Mutating a minibinder against a bacterial ABC transporter subunit

A phenylalanine on a loop, close in sequence to several aspartates, is the landmark of this site, pairing an aromatic surface with negative charge. The target is a bacterial ABC transporter ATP-binding protein, and the binder is an 89-residue helical miniprotein. All structures and binding effects here are computed, and however plausible they seem, none has been measured.

Target sequence: MSPAIEVTDLRYRYHDGTEALRGITFSIERGDCVGLLGPNGSGKSTLLLHLNGILPEKARNTGHVRIMGEAVTAESLERVRRRVGLLFQDPDDQLFCATVEEDVAFGPRQLGLPEEEVQQRARDALARVGLRDYGHRATHHLSQGEKRRACLAGVLTCKPDILVLDEPTSGLDPRGRREFKTLLREIHATRLIATHDLELVVELCPRSIILDQGQIIADGPTRELLNDEELMLAHGLERPHILRHIHPH

Starting binder: GKLSDEEILDVIDEFLDDLDERFEEELKKSKDLSPEEIKKLKKRFKRKKMRVRYIAYNLFFGIVKDKKEKREDLKKELKEIIKRVFNEN

Backbone model:
Amino acid sequence: MSPAIEVTDLRYRYHDGTEALRGITFSIERGDCVGLLGPNGSGKSTLLLHLNGILPEKARNTGHVRIMGEAVTAESLERVRRRVGLLFQDPDDQLFCATVEEDVAFGPRQLGLPEEEVQQRARDALARVGLRDYGHRATHHLSQGEKRRACLAGVLTCKPDILVLDEPTSGLDPRGRREFKTLLREIHATRLIATHDLELVVELCPRSIILDQGQIIADGPTRELLNDEELMLAHGLERPHILRHIHPH
Amino acid sequence: GKLSDEEILDVIDEFLDDLDERFEEELKKSKDLSPEEIKKLKKRFKRKKMRVRYIAYNLFFGIVKDKKEKREDLKKELKEIIKRVFNEN
Repeated sequence: MSPAIEVTDLRYRYHDGTEALRGITFSIERGDCVGLLGPNGSGKSTLLLHLNGILPEKARNTGHVRIMGEAVTAESLERVRRRVGLLFQDPDDQLFCATVEEDVAFGPRQLGLPEEEVQQRARDALARVGLRDYGHRATHHLSQGEKRRACLAGVLTCKPDILVLDEPTSGLDPRGRREFKTLLREIHATRLIATHDLELVVELCPRSIILDQGQIIADGPTRELLNDEELMLAHGLERPHILRHIHPH
Repeated sequence: GKLSDEEILDVIDEFLDDLDERFEEELKKSKDLSPEEIKKLKKRFKRKKMRVRYIAYNLFFGIVKDKKEKREDLKKELKEIIKRVFNEN
């Protein structure tokens, strides 16, 4: 059985000259939950955009990313986007329809599912994220926490095999962050979570990958990596409070 | 007939390149912006551009909307997507 995600020697430079990825190689097994750590500008978001084919531009002749055993190409793009659900960092960059219902139903409708199934999925997803009966509401009138939940609902309605999450708790107050982490814990798809929220990573991700300056610096058991204070400080990361009192022996 | 997958990607990429040019022209007209404000605008623009690409892929490679028709039809739909992503109101 192939890994859920395989990335081999992935390199990428934006048009403005920024070299965001400088040879990324890793794989994630089906069902795993992996933390993607690193300082701002390390390439985390750029890497996630390669996993559902938004990058590179034109999506042709890449060969460097495989999803559920299938290489990401122009020919496979439709199949890849069905398998990979992406949660953008800023919900205002992801929500684009006038109402919550329209946004959440967009994905399954574009997959060609029967309208009855589209509506059932939308209702189920909204209920699952605690937004039952929000369908009629305007998306830009929602609180940030509600917007984040609406985005997650829209991703879940497509029933992806893989979730790639870009800073999913960023901008939430403490209660909102805790509630959103509870939602994420209940999702059993393969997950790659790019975040600065190291407590989330300790709670949800047995394995972590540390990215800095477009390169993988470390890849291994989360608690071992996050307890390595020298490694963490060298790459602009702080050891989580929860781990400061745990004896490494 | 129907446009190939590569032709559709070419149209999307050409349209996004044009959007880049228009954005850079607008930045040149904005003489009161600090370097930090320009950096924030560029970052937000890149994110919205990637969202446009994502939506375009869903629409043009989805089963519900056939990959067909003339380049002009695709460009018309891309303009609507950009309006919704960038302007919204």

Every mutation is in the binder. Each mutant is built from, and compared with, the template, meaning the best design so far.

Does Phe61Asn/Gly62Leu leave predicted binding unchanged?

Result: No, predicted binding goes down, and the template stays. In the loop after the binder's second helix, Phe61 rests against target Leu77, while Gly62 only grazes target Glu78, Arg81 and Gln110. Losing a hydrophobic contact or crowding the loop could be responsible, but the mutant cannot be placed reliably on the target.

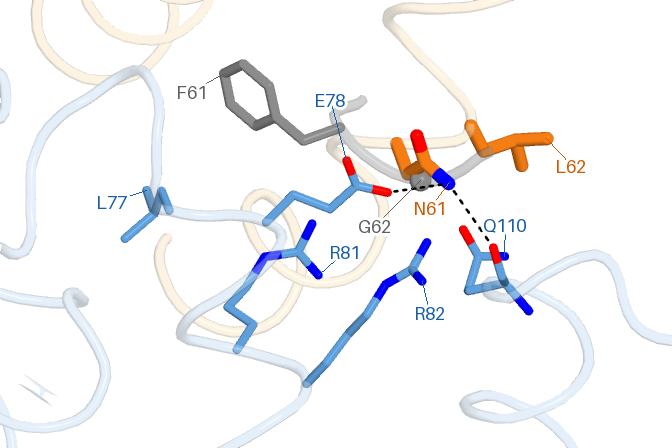
Phe61Asn/Gly62Leu near target Leu77, Glu78, Arg81 and Gln110, with old side chains gray, new ones orange and target residues blue. Dashes in these pictures mark polar contacts in a single prediction; some don't hold up in repeat predictions, and the text doesn't count them.

Gain, loss or no change in predicted binding from Leu9Trp/Met50Tyr/Asn58Tyr/Lys65Gln?

Result: Loss, so the template stays. Binder Leu9 lies against target Ala74, Met50 against target Ile54 and Leu55, and Asn58 against target Arg81 and Phe106; binder Lys65 has no steady partner. Large rings may overfill these contacts, though without a dependable model of the complex that remains a guess.

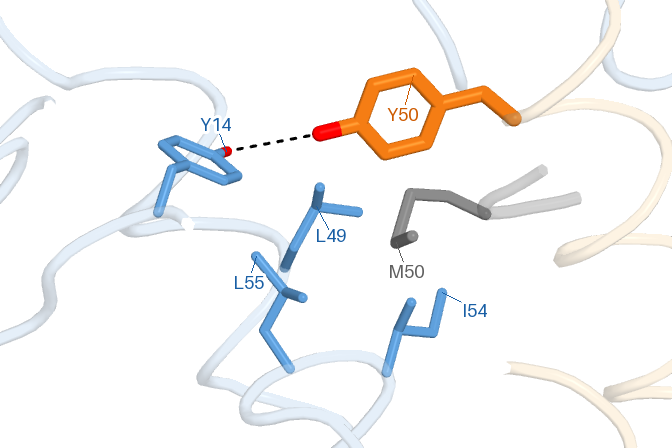
Met50Tyr with target Tyr14, Leu49, Ile54 and Leu55.

Could Asp5Val/Arg53Tyr give the binder a tighter predicted hold on the target?

Result: No, a looser hold is predicted, and the mutant is dropped. Asp5, on the binder's first helix, hardly reaches the target. Arg53, on the second, lies along target Ile54 and Glu57 and hydrogen-bonds to the Ile54 backbone. Tyrosine may suit that niche less than a flexible, positive side chain, but the mutant's position is uncertain.

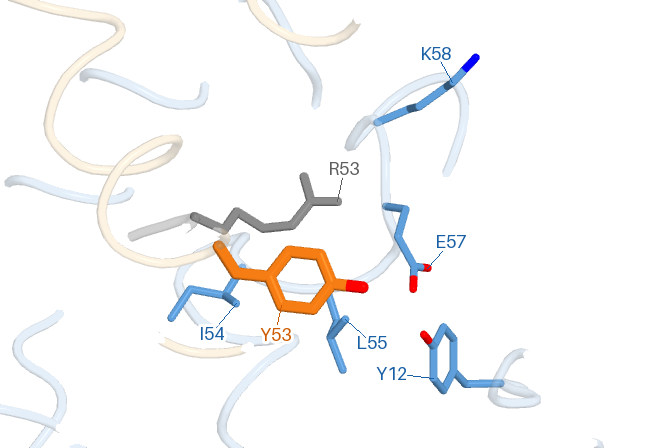
Arg53Tyr laid onto the earlier design's pose, near target Ile54, Leu55, Glu57 and Lys58.

Explain what Glu6Gln/Tyr57Gln/Asn58Tyr does to modelled binding.

Result: It leaves modelled binding about unchanged, and the template stays. Binder Gln57 gives up tyrosine's contact with target Leu77 but hydrogen-bonds to target Arg81, a bond previously made by Asn58. Binder Tyr58 settles against target Phe106 and Gly107, and position 6 remains peripheral. The exchanges appear to balance, so tyrosine at 58 is tolerable in this setting.

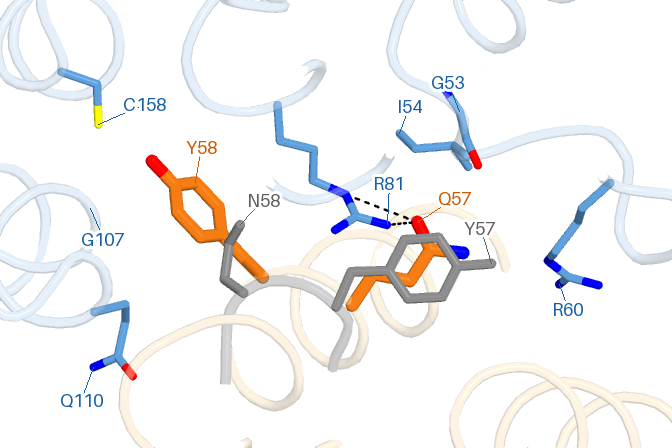
Asn58Tyr and Tyr57Gln near target Ile54, Arg81, Gly107 and Gln110.

Is predicted binding gained or reduced with Asp5Lys/Asn58Thr?

Result: Gained, and this mutant becomes the template. Where aspartate only brushed the target, binder Lys5 forms a salt bridge with target Glu78 and a hydrogen bond to the backbone of target Glu75, despite nearing the target's positive Arg79. Binder Thr58 keeps the bond to target Arg81 and the contact with Phe106. Binder Arg47 also pairs with target Asp90. Better charge matching is a likely reason, although neither mutation is tested alone.

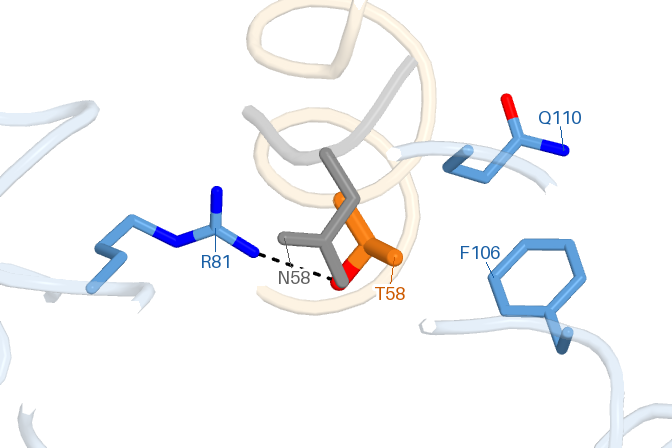
Asn58Thr with target Arg81, Phe106 and Gln110.

Say what Lys5Asp/Glu6Gln/Asp17Glu does to the modelled interaction.

Result: It loosens the modelled interaction, so the template stays. Aspartate at binder position 5 forfeits the links to target Glu75 and Glu78. Binder Gln6 gains a hydrogen bond to the backbone of target Lys58, and Glu17 preserves the salt bridge to that lysine. Contacts with target Phe96, Phe106 and Leu111 also slip. The pattern supports, without proving, a preference for positive charge at position 5.

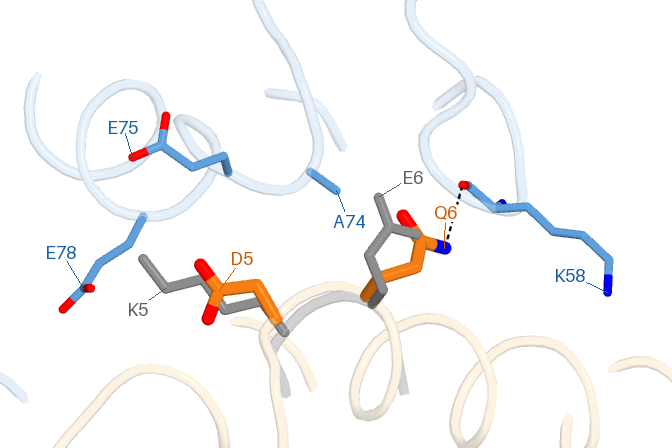
Lys5Asp and Glu6Gln with target Lys58, Ala74, Glu75 and Glu78.

Does Lys46Arg/Ile63Pro leave predicted binding unchanged?

Result: No, predicted binding goes up, and both mutations enter the template. On the binder's second helix, Arg46 keeps lysine's contact with target Tyr14 and adds a salt bridge to target Asp16. In the loop, Pro63 still touches target Leu111 but loses the contact with Gly112 and a backbone hydrogen bond to Gln110. Arginine's longer reach or proline's stiffening of the loop could outweigh those losses.

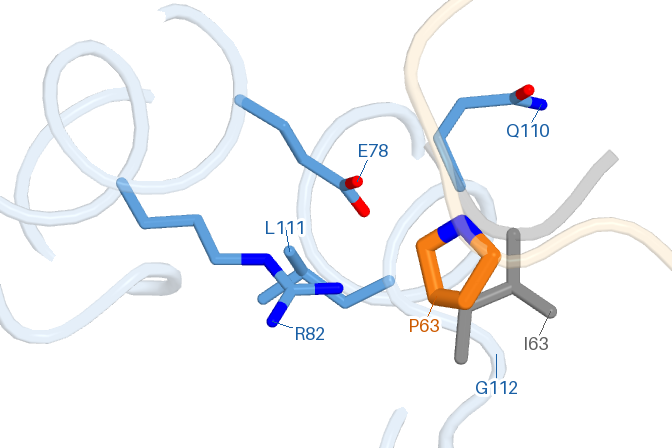
Ile63Pro near target Glu78, Gln110, Leu111 and Gly112.

Gain, loss or no change in predicted binding from Lys42Gln/Arg84Tyr?

Result: Gain, giving a new template. Binder Gln42 touches target Asp16 as lysine did. Tyr84, on the third helix, only skims target Phe96, where arginine made close contact and a backbone hydrogen bond. The mutated positions therefore do not explain the gain. Shifts elsewhere may contribute: binder Glu24 bonds to target His15, and Met50 trades target Leu55 for Phe88 and Asp93.

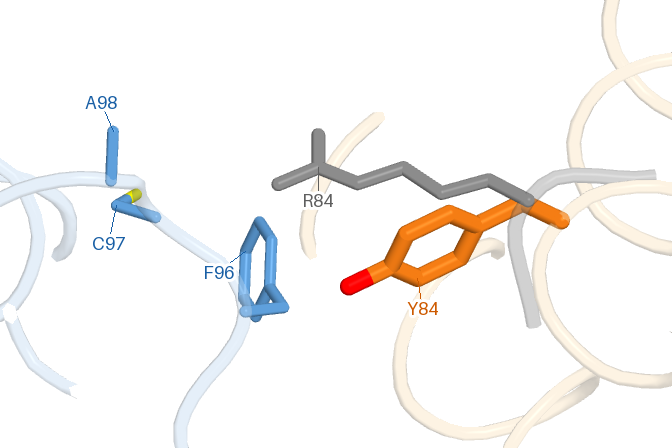
Arg84Tyr beside target Phe96, Cys97 and Ala98.

Could Asp20Tyr/Ile55Trp give the binder a tighter predicted hold?

Result: No, the predicted hold is far looser, and the template stays. Binder Asp20 sits against target His15, and binder Ile55 against target Phe96. Either position may lack room for a large ring, but no trustworthy arrangement of the complex emerges to show which.

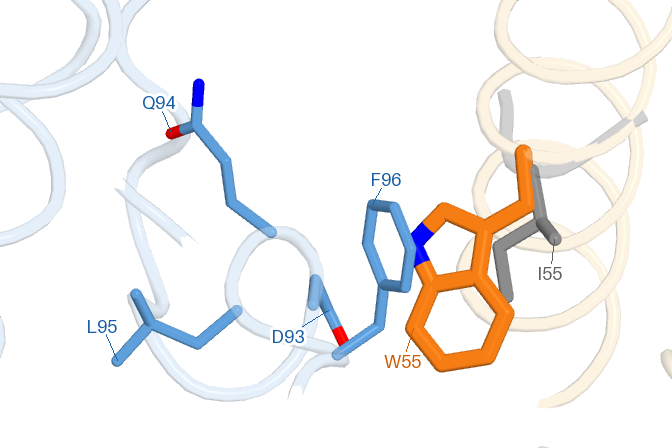
Ile55Trp near target Asp93, Gln94, Leu95 and Phe96.

Explain what Glu24Asp/Met50Ile/Gly62Asn does to modelled binding.

Result: It enhances modelled binding, and all three mutations are kept. The binder's shorter Asp24 retains the hydrogen bond to target His15. Ile50 keeps target Leu49 as a partner while giving up Phe88 and Asp93. In the binder's loop, Asn62 now rests on target Gln110, and Val64 reaches target Gly112. A better seated loop is one possible explanation.

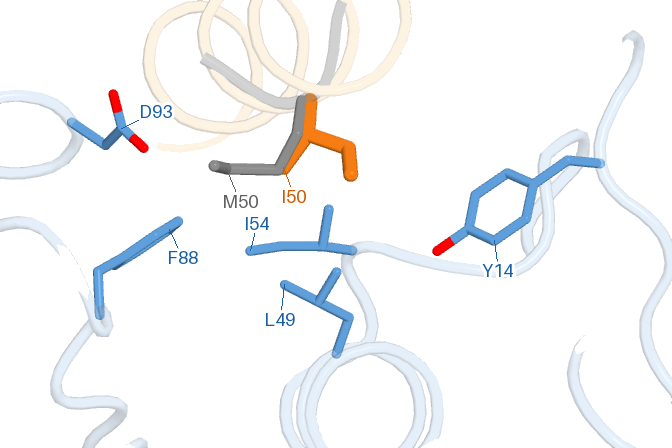
Met50Ile among target Tyr14, Leu49, Ile54, Phe88 and Asp93.

Is predicted binding gained or reduced with Leu9Met/Asp10Asn/Lys65Glu/Tyr84Thr?

Result: Neither; it is about unchanged, and the template stays. Binder Met9 covers the same hydrophobic patch as leucine, formed by target Ala59, Ala74 and Leu77. Asn10 just grazes target Arg60, and binder position 65 remains unengaged. Thr84 loses the contact that tyrosine makes with target Phe96 in the template, suggesting that this contact is dispensable here.

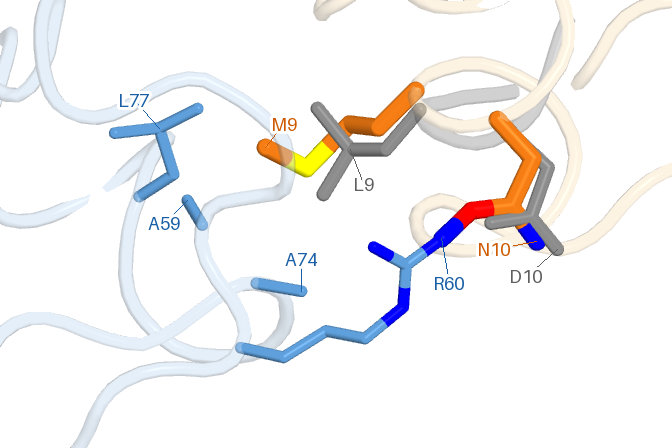
Leu9Met and Asp10Asn with target Ala59, Arg60, Ala74 and Leu77.

Say what Glu6Gln/Arg51Gln does to the modelled interaction.

Result: Nothing notable; the modelled interaction holds, and the template stays. Binder Gln51 still touches target Asp93 but lacks arginine's hydrogen bonds to the backbone of Asp93 and Leu95. Position 6 stays marginal. New contacts with target Arg60, including a hydrogen bond from binder Tyr57, may compensate.

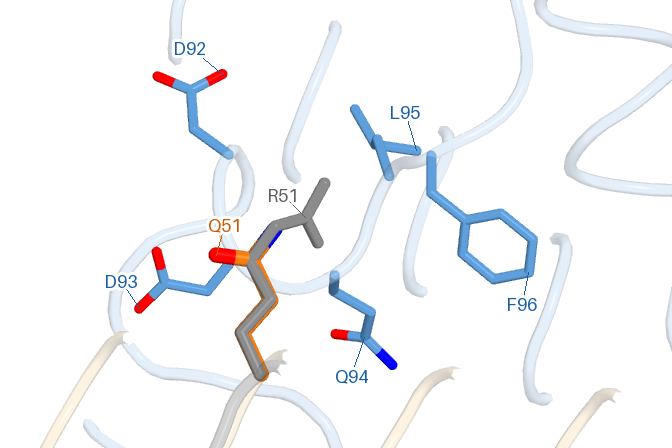
Arg51Gln beside target Asp92, Asp93, Leu95 and Phe96.

Does Asp20Phe/Asp24His/Arg47Glu/Asn62Gln leave predicted binding unchanged?

Result: No, predicted binding falls sharply, and the mutant is dropped. Binder Arg47 bridges target Asp90 and Asp93, whereas Glu47, now sharing their charge, has no steady contact. Binder His24 loses the bond to target His15. Phe20 touches target His15 and Asp16, and Gln62 stays on target Gln110. The charge reversal is the leading suspect, but it is not isolated.

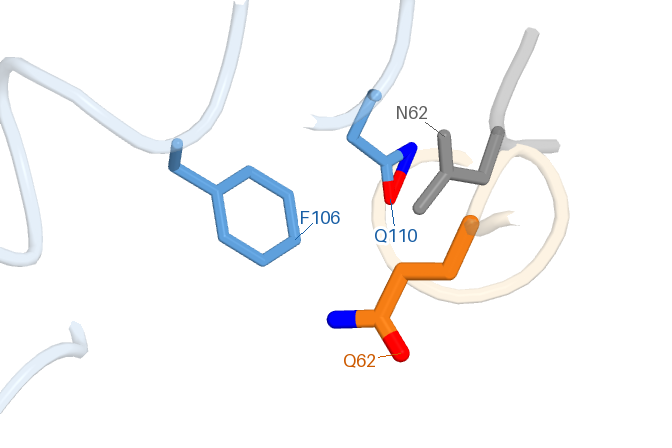
Asn62Gln near target Phe106 and Gln110, with the old binder laid onto the new pose.

Gain, loss or no change in predicted binding from Glu6Asp/Phe61Leu?

Result: No real change, so the template stays. Either acid at binder position 6 merely brushes target Ala74. Binder Leu61, like the phenylalanine in this template, only skims target Leu77, Glu78 and Arg81, so the ring seems unnecessary.

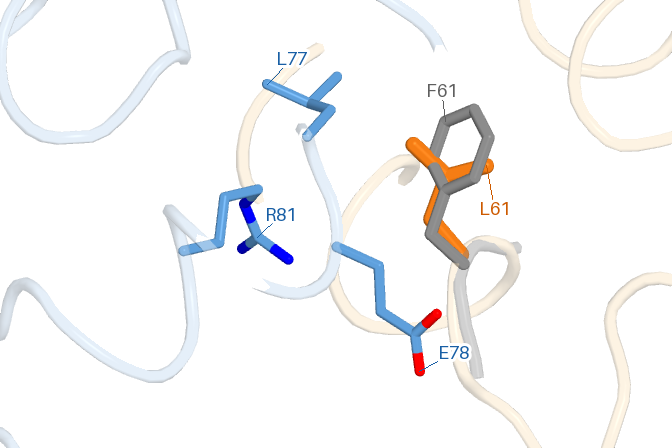
Phe61Leu with target Leu77, Glu78 and Arg81.

Could Tyr57Leu/Leu59Ser/Phe61Leu/Lys75Glu give the binder a tighter predicted hold?

Result: Yes, a tighter hold is predicted, and this becomes the template. Binder Leu57 keeps only target Arg81 among tyrosine's partners, while Leu61 now lies firmly against target Leu77 and Glu78. Ser59 withdraws from target Phe106, and the binder's own Glu75 has no steady partner. Binder Lys49 gains a salt bridge with target Glu57. Since Phe61Leu brings no gain in the previous mutant, the smaller residue at 57 may be what lets it settle.

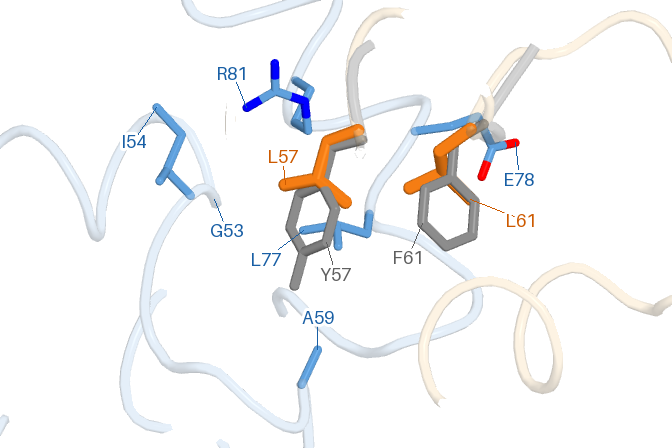
Tyr57Leu and Phe61Leu near target Ile54, Leu77, Glu78 and Arg81.

Explain what Glu14Asp/Lys70Arg/Glu88Gln does to modelled binding.

Result: It greatly impairs modelled binding, and the template stays. None of these binder positions touches the target steadily, before or after. Binder Leu61 loses target Leu77 and Tyr84 loses target Phe96, but the contacts do not explain why such mild mutations cost so much.

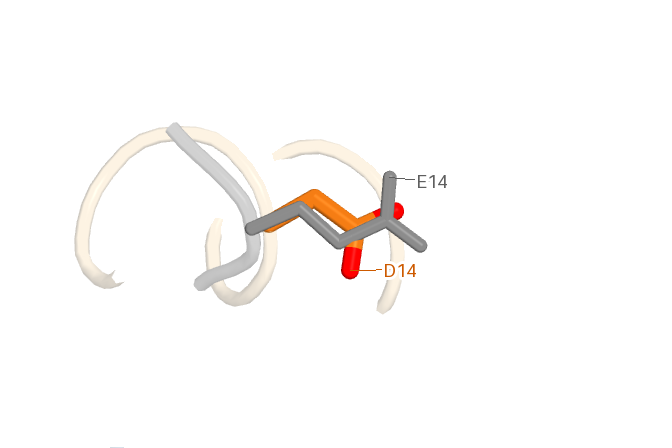
Glu14Asp, with no target residue close enough to be drawn.

Is predicted binding gained or reduced with Leu9Val/Asp73Thr?

Result: Neither; it is about the same, and the template stays. Binder Val9 scarcely reaches target Leu77 and loses Ala74, which binder Glu6 picks up, perhaps offsetting the loss. Position 73, on the third helix, makes no steady contact either way.

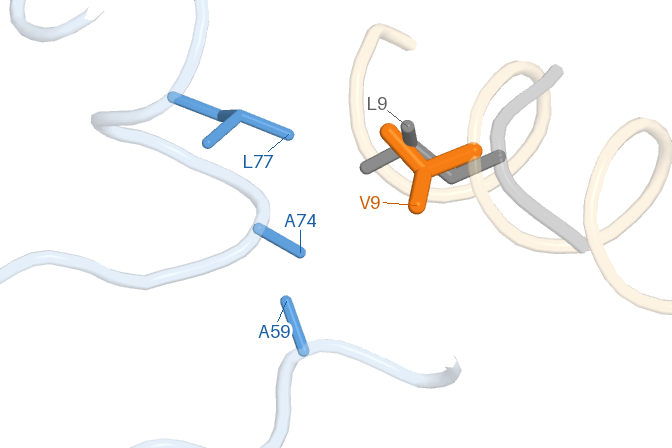
Leu9Val with target Ala59, Ala74 and Leu77.

The best design is thus the template last updated by Tyr57Leu/Leu59Ser/Phe61Leu/Lys75Glu. It is predicted to bind far better than the start, through a confidently modelled interface.

Final binder: GKLSKEEILDVIDEFLDDLDERFDEELKKSKDLSPEEIKKLQKRFRRKKIRVRYIALTSFLNPVKDKKEKREDLEKELKEIIKYVFNEN

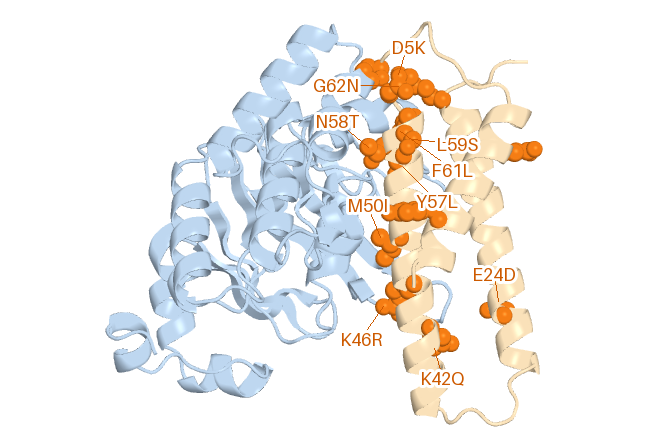
The final complex, with the target pale blue, the binder pale orange and side chains that differ from the start as orange spheres.

The predictions favor a binder that meets this target's acids with positive side chains: Lys5 for target Glu78, Arg46 for Asp16, Arg47 for Asp90 and Asp93, and Lys49 for Glu57. Binder Arg53 bonds to the backbone of target Ile54, while binder aspartates at 17 and 24 serve target Lys58 and His15.

Between these charges, the predictions favor mostly medium-sized hydrophobic residues: binder Leu9 and Leu61 on target Leu77, Ile50 on Leu49, Ile55 on Phe96 and Leu57 on Arg81. Binder Tyr54, never varied, spans target Ile54, Phe88 and Phe96. Compact Thr58, Asn62 and Pro63 fit target Phe106, Gln110 and Leu111, respectively.

The predictions argue against acids at binder positions 5 and 47, new aromatic rings at 9, 20, 50, 53 and 55, and Phe61Asn with Gly62Leu. These mutations all come in groups, so each warning is an inference, and even positions away from the interface cannot be assumed safe to change.